Substitutions in a minibinder against the 24 kD subunit of NADH:ubiquinone oxidoreductase

The starting design was a helical minibinder of 94 residues, modelled with its first helix lying against a mostly helical face of the 24 kD subunit of NADH:ubiquinone oxidoreductase from Sedimentisphaera. The target sequence may represent just one domain of that protein.

Target: MKKILVEICTGTTCHVMGSEAIMEIRDMLASRFKDIVEIKATSCIGLCRERNAEQAPFVKVNGRVVPEANLLRVTQMINEIERGD

Starting design: SPSPERIASLILYVAMMLADKGKPGVTPEEIAKELVALVNKGMTYKDARKLIDKHAGHGHHHDKKEFTRKVLQLAAEKLPDDIKALLDKAIKML

Co-folded model of the target and the binder:
């Protein structure tokens, strides 16, 4: 089974702007999705400079950027990958 | 005030976490009722965490997907159309 790579931005901007949404995402990745995802934290977040802090937090799912990340958007992308490969 | 998308995300969060970790005897009907009450008074992340923590245990649900779906369905029946539409979309993704 090929795991879906979820990269969570740990930079200060993403932490400040969206810590609650990121905690929800982390909780779900560690529980419901634990067998199908691989979680990676990254401190390099050139995305914030590139996309303005107001689009934080950022999550990447198999390399695709999810701006203003929340559980609905991340779950949708994970399920789309599972279905539409 | 939180957006419909934020509210729907919090509802999904509670439903999925309690499907995984809920105590024996926790029902979708009970959780949906509590969620609707929270949304009606302006649900926050802190409210969602309190609800999860109140009902958390070692997880004994036979069908986590069905528990999640039922919570979302029951909550959607009692919430505004914009939130309902987002919950209906989430149900299709399960």

Along binder helix 1, S9, L12, Y13, M16 and M17 covered a surface that included the target's M28, F33, L71 and L72. Around them, the binder's E5, R6, D20 and R49 formed salt bridges, while Y45 on helix 3 and M93 on helix 5 extended the interface. All structures and changes in binding described here came from computer prediction, with nothing measured in the lab. Each variant was made from the best design up to that point, called the template, and compared with it.

S9V sharply decreased predicted affinity. The binder's serine had rested against target L72, and with valine the model could not place the binder reliably. Valine might seem a natural partner for leucine, but it branches close to the backbone and has no hydroxyl, so this position may have needed something smaller or more polar.

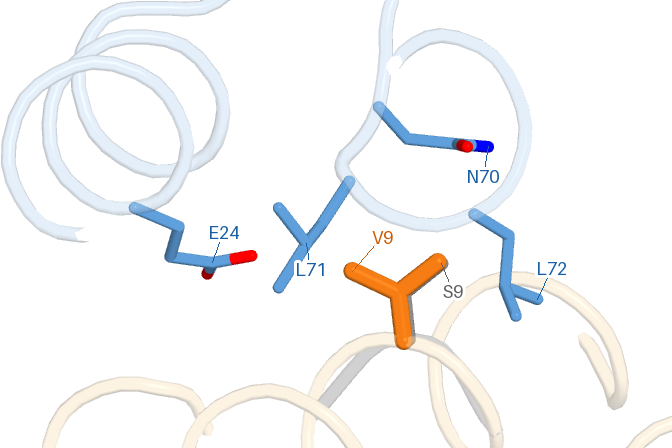
S9V laid onto the earlier design's pose near target E24, N70, L71 and L72, with the old side chain in gray, the new one in orange and target residues in blue. Dashes in these pictures mark polar contacts in a single prediction; only those that persist from model to model count as bonds in the text.

L10A/Y13N/A19E underperformed in silico. Binder Y13 had lain against target E24, D27 and L71 and hydrogen-bonded to D27, whereas the shorter asparagine no longer reached D27. Position 10 stayed marginal, and the new E19 formed a salt bridge with target R32. Other contacts shifted too, including loss of the bridge from binder E5 to target R73. Removing the ring was a plausible cause, though the substitutions were not tested separately.

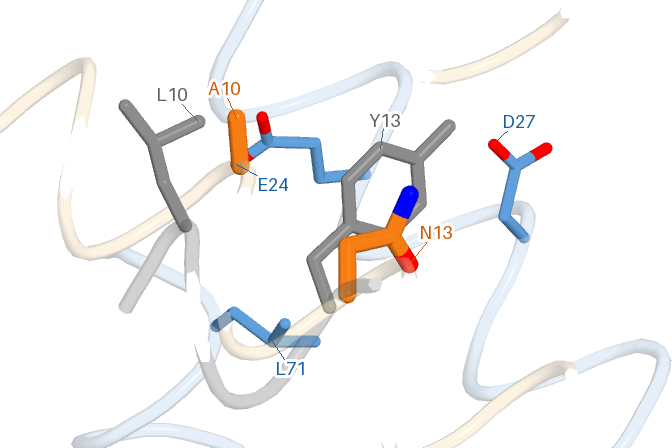
Y13N and L10A with target E24, D27 and L71.

K92R left predicted affinity essentially unchanged. The binder's lysine had only grazed target R83, and arginine, which kept the positive charge, found no lasting partner. A hydrogen bond appeared between binder K89 and target Q76 without apparent benefit, and the starting design remained the template.

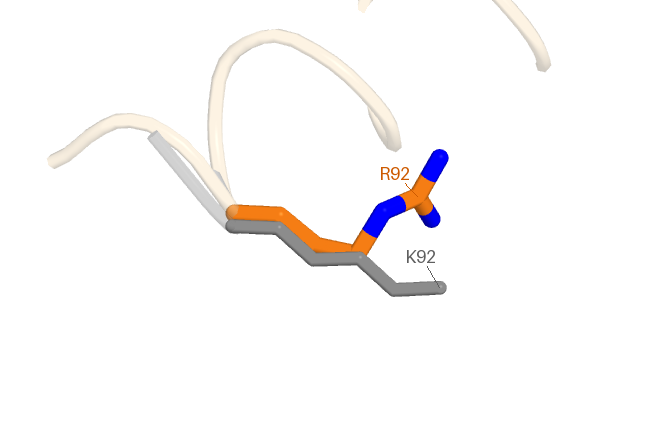
K92R, with no target residue near enough to be drawn.

M16A made the binder much less likely to bind, by the model. The methionine had reached target M28, F33 and R32, and the alanine variant had no dependable docked structure. A lone methyl group probably left this largely hydrophobic patch unfilled.

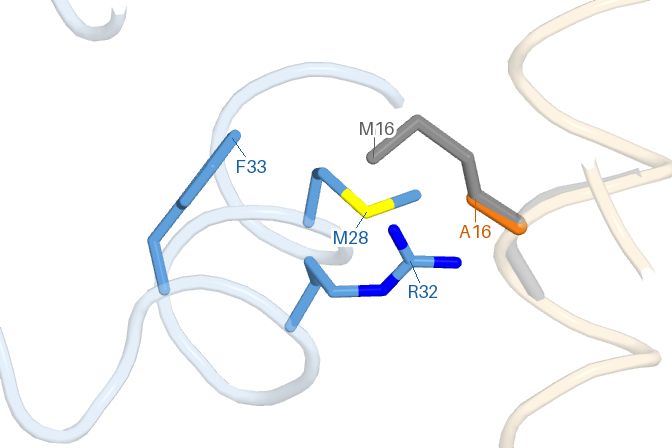
M16A laid onto the earlier design's pose, with target M28, R32 and F33.

With Y13F/M17T/T68I, predicted affinity decreased. Phenylalanine lacked the hydroxyl available to binder Y13 for bonding to target D27, and isoleucine lacked the one T68 could offer target R32. Threonine also shortened the side chain that had lain over target D27 and M28. The resulting pose was too uncertain to show which change mattered.

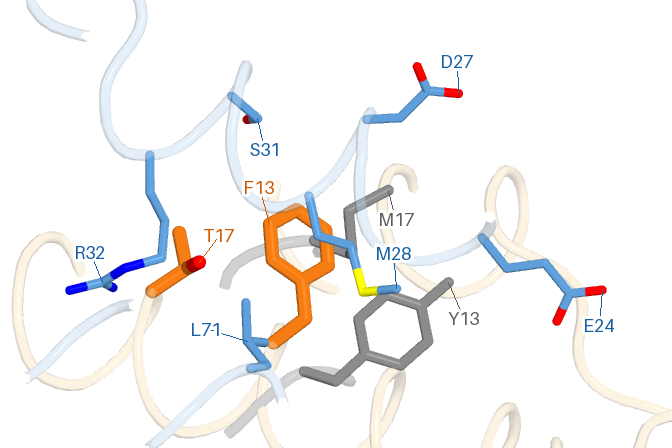
Y13F and M17T with target E24, D27, M28, S31, R32 and L71.

E5D/A8V/R49E fell short of the template in silico. Binder E5 had paired with target R73, R49 had paired with target D27, and A8 had sat at the fringe of target L72. The variant's placement was uncertain. Reversing the charge opposite D27 could have been repulsive, but the shorter acid at position 5 or the bulkier residue at position 8 might also have contributed.

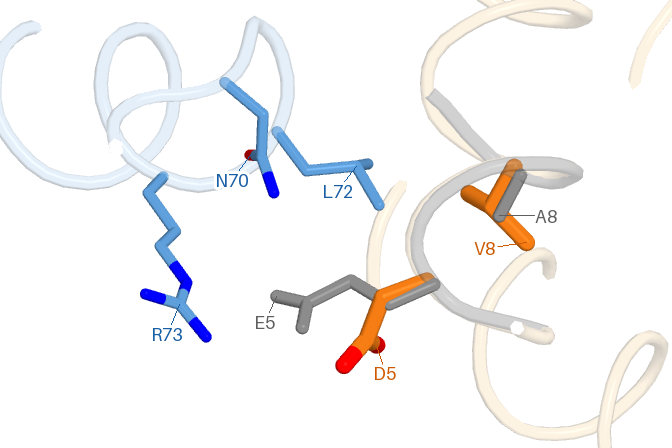
E5D and A8V laid onto the earlier design's pose, with target N70, L72 and R73.

Y45E lowered predicted affinity. The binder's tyrosine had spread across target E20, M23 and E24. Glutamate kept the packing against E20 alone and brought a negative charge close to both target glutamates, while some helix 1 contacts also dropped away. Lost coverage and charge repulsion were both reasonable explanations.

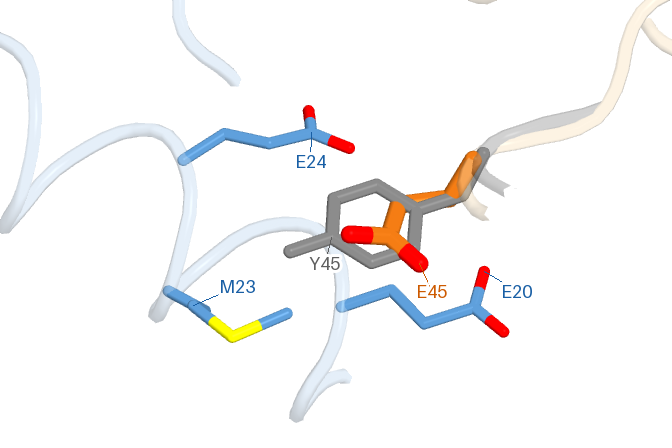
Y45E with target E20, M23 and E24.

Y13K underperformed badly in silico. Lysine might have been expected to suit the acidic target residues E24 and D27, yet the model found no convincing arrangement for the complex. The binder's tyrosine had also covered target L71, which suggested that a flexible positive chain could not replace a broad ring with a hydrogen-bonding tip.

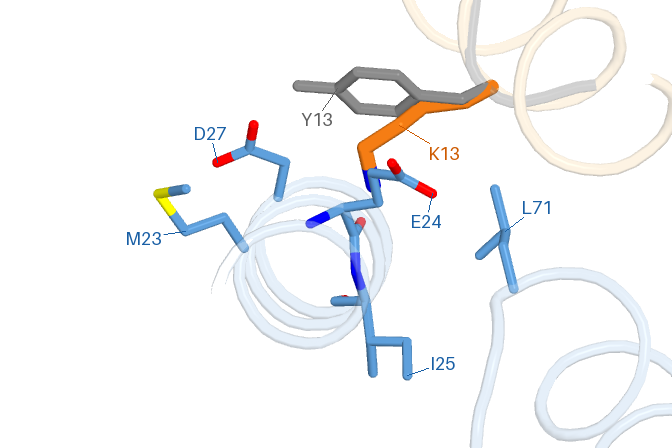
Y13K laid onto the earlier design's pose, with target M23, E24, I25, D27 and L71.

For L10Q/L12I/A90K, the drop in predicted affinity was large. Binder L12 had nestled against target L71 and L72, while L10 and A90 had only skirted target E24 and L72, respectively. No trustworthy pose emerged. Isoleucine's different branching might have spoiled the fit, or lysine might have been unwelcome beside L72, but the combination could not distinguish these from an effect of L10Q.

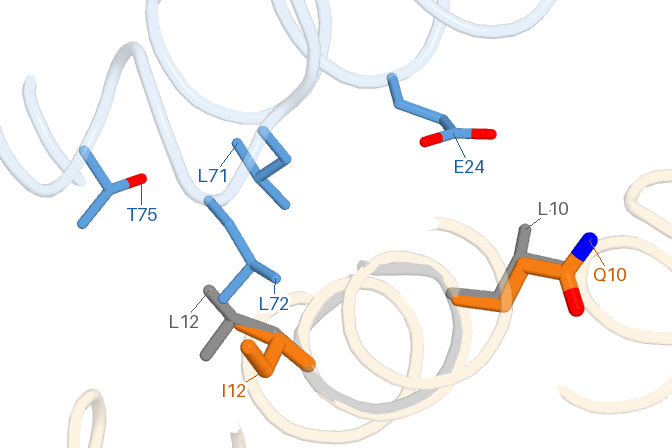
L12I and L10Q laid onto the earlier design's pose, with target E24, L71, L72 and T75.

K89Q made no appreciable difference in silico. Glutamine turned a glancing contact with target Q76 into a hydrogen bond, while binder M16, M17 and D20 lost contacts with target F33, M28 and S31, respectively. The gain and losses may have cancelled, or each may have been worth little. The substitution was not kept.

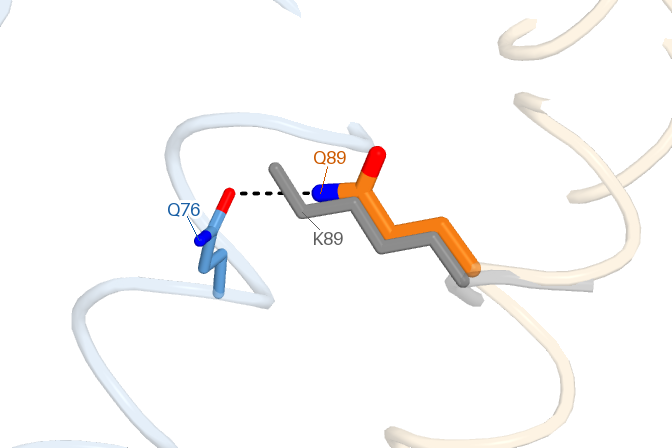
K89Q with target Q76.

M17N increased predicted affinity and became the new template. Methionine had pressed against target D27 and M28, which asparagine hardly reached. Elsewhere, binder Y13 gained packing on target M28, L12 reached target T75, and S9 traded packing on target L72 for a hydrogen bond to its backbone. Binder D20 lost hydrogen bonds to target S31 and the R32 backbone. Asparagine's own contacts did not explain the gain, so it may have allowed helix 1 to settle differently.

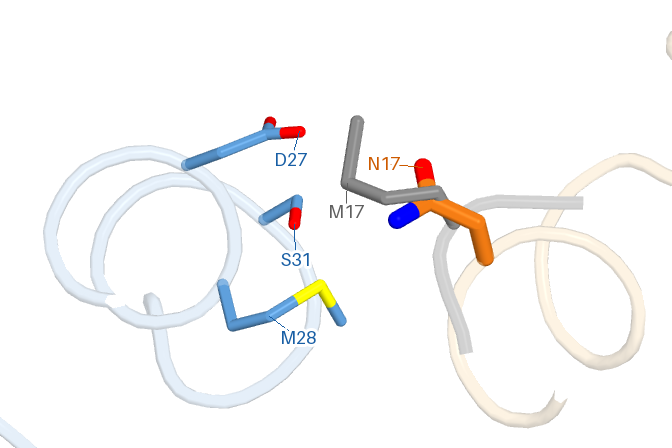
M17N with target D27, M28 and S31.

A90I, added to that template, made binding more likely by the model and was carried forward. The binder's alanine had scarcely reached target L72, whereas isoleucine fitted against L72, T75 and Q76. Although binder M93 lost contact with target R83, the larger hydrophobic side chain apparently filled useful space between helix 5 and the target.

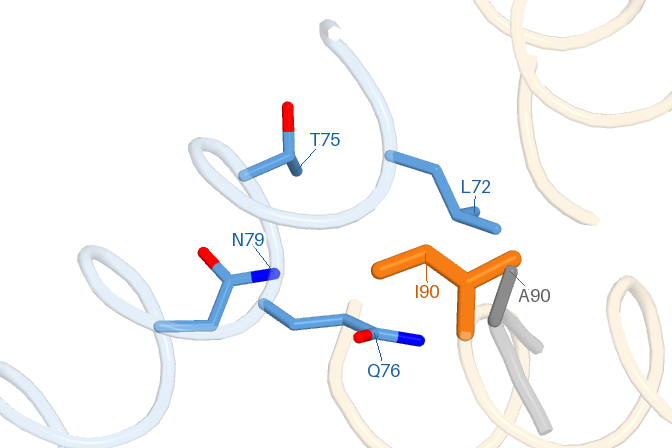
A90I with target L72, T75, Q76 and N79.

M16F/R69K/K89N outperformed the template in silico and replaced it. Binder F16 kept methionine's packing against target M28, R32 and F33 and extended it to T75, though a backbone hydrogen bond to R32 was no longer seen. Position 69 stayed clear of the target, and position 89 still only brushed target Q76. The ring was the likeliest source of the gain, consistent with the cost of alanine there, but M16F was never tested alone.

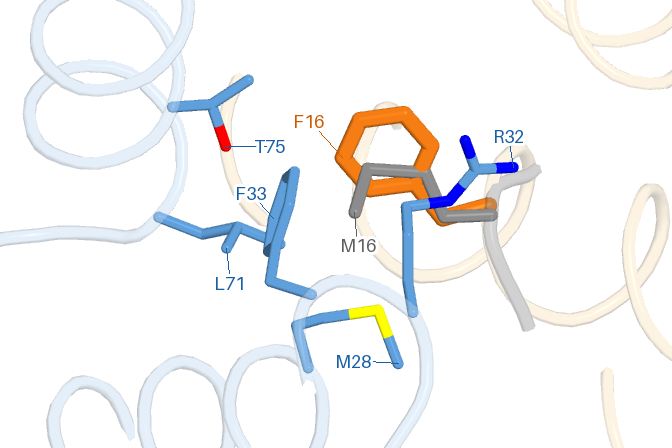
M16F with target M28, R32, F33, L71 and T75.

S9Y/K64D/M93W caused a steep fall in predicted affinity. In the template, binder S9 hydrogen-bonded to target N70 and the L72 backbone. Binder M93 lay against target Q76 and E80 with a backbone hydrogen bond to N79, and K64 was peripheral to target R32. The variant could not be docked with any certainty. Crowding at position 9 would fit the valine result, although the other substitutions could have shared responsibility.

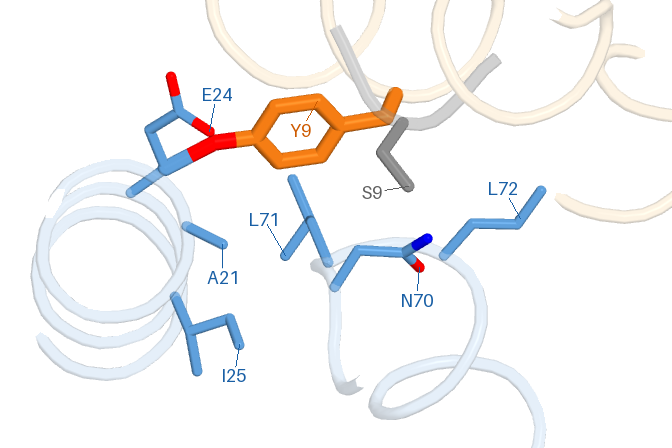
S9Y with target A21, E24, I25, N70, L71 and L72.

Y45V left the binder less likely to bind, according to the model. Valine still touched target E20 but gave up the tyrosine's contacts with M23 and E24. Since a neutral replacement underperformed as glutamate had, the ring's reach probably mattered regardless of charge.

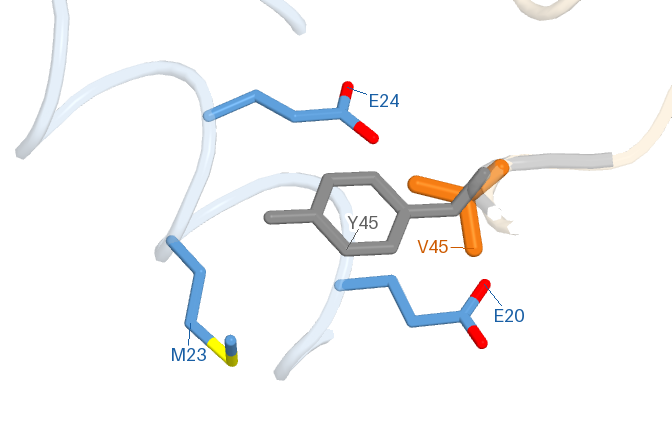
Y45V with target E20, M23 and E24.

A8G/Y13K/N17G greatly reduced predicted affinity and gave no reliable pose. Binder A8 and N17 had made only faint contacts, but Y13 now spanned target E24, D27, M28 and L71. Y13K alone had already been very costly in the starting design, and the glycines may additionally have destabilized helix 1.

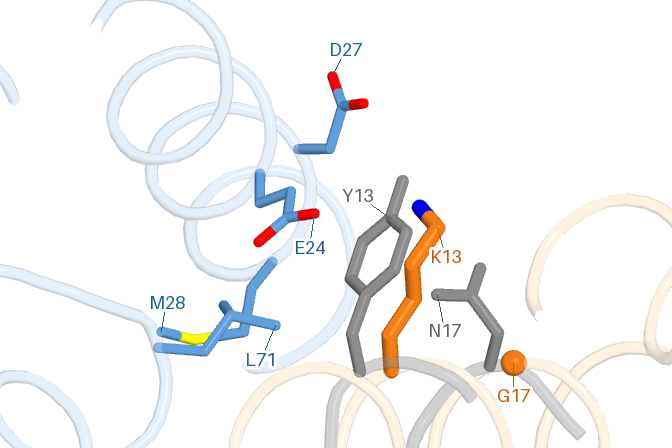
Y13K and N17G with target E24, D27, M28 and L71.

The best design overall carried M16F/M17N/R69K/K89N/A90I. It far outperformed the starting design in silico, and the model was confident in its interface.

Final design: SPSPERIASLILYVAFNLADKGKPGVTPEEIAKELVALVNKGMTYKDARKLIDKHAGHGHHHDKKEFTKKVLQLAAEKLPDDIKALLDNIIKML

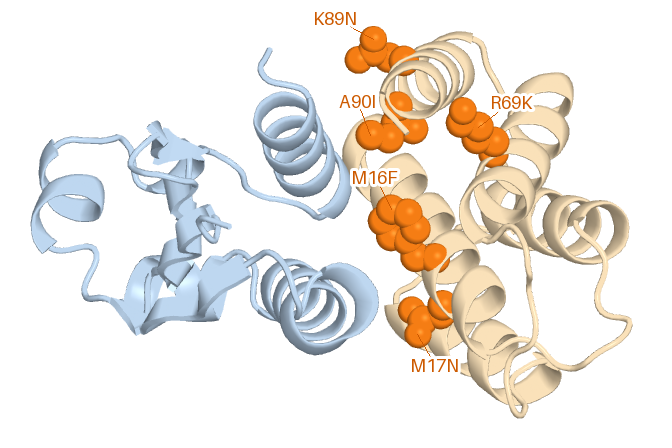
The whole final complex, with the target in pale blue, the binder in pale orange and side chains that differ from the start as orange spheres.

For this target, the predictions favored an interface centered on binder helix 1. Position 9 suited a small serine able to hydrogen-bond to target N70 and the L72 backbone, beside a leucine at position 12 covering target L71, L72 and T75. Position 13 favored tyrosine, combining broad packing with a hydrogen bond to target D27. Position 16 needed a large hydrophobic side chain against target M28 and F33, with phenylalanine in the best design. At position 17, asparagine was preferred to methionine despite making less contact.

On the flanks, the model favored tyrosine at binder position 45, across target E20, M23 and E24, and isoleucine at position 90, against target L72, T75 and Q76. The best design also retained M93 and the salt bridges from binder E5 to target R73, R6 to target E20 and E24, D20 to target R32, and R49 to target D27, although none was tested in isolation. Conservative or polar swaps at binder positions 89 and 92 mattered little on their own.

The predictions argued most clearly against valine at binder position 9, lysine at 13, alanine at 16, and glutamate or valine at 45. With less certainty, because they came in combinations, they also discouraged a ring at position 9, a negative charge facing target D27, and glycines within helix 1.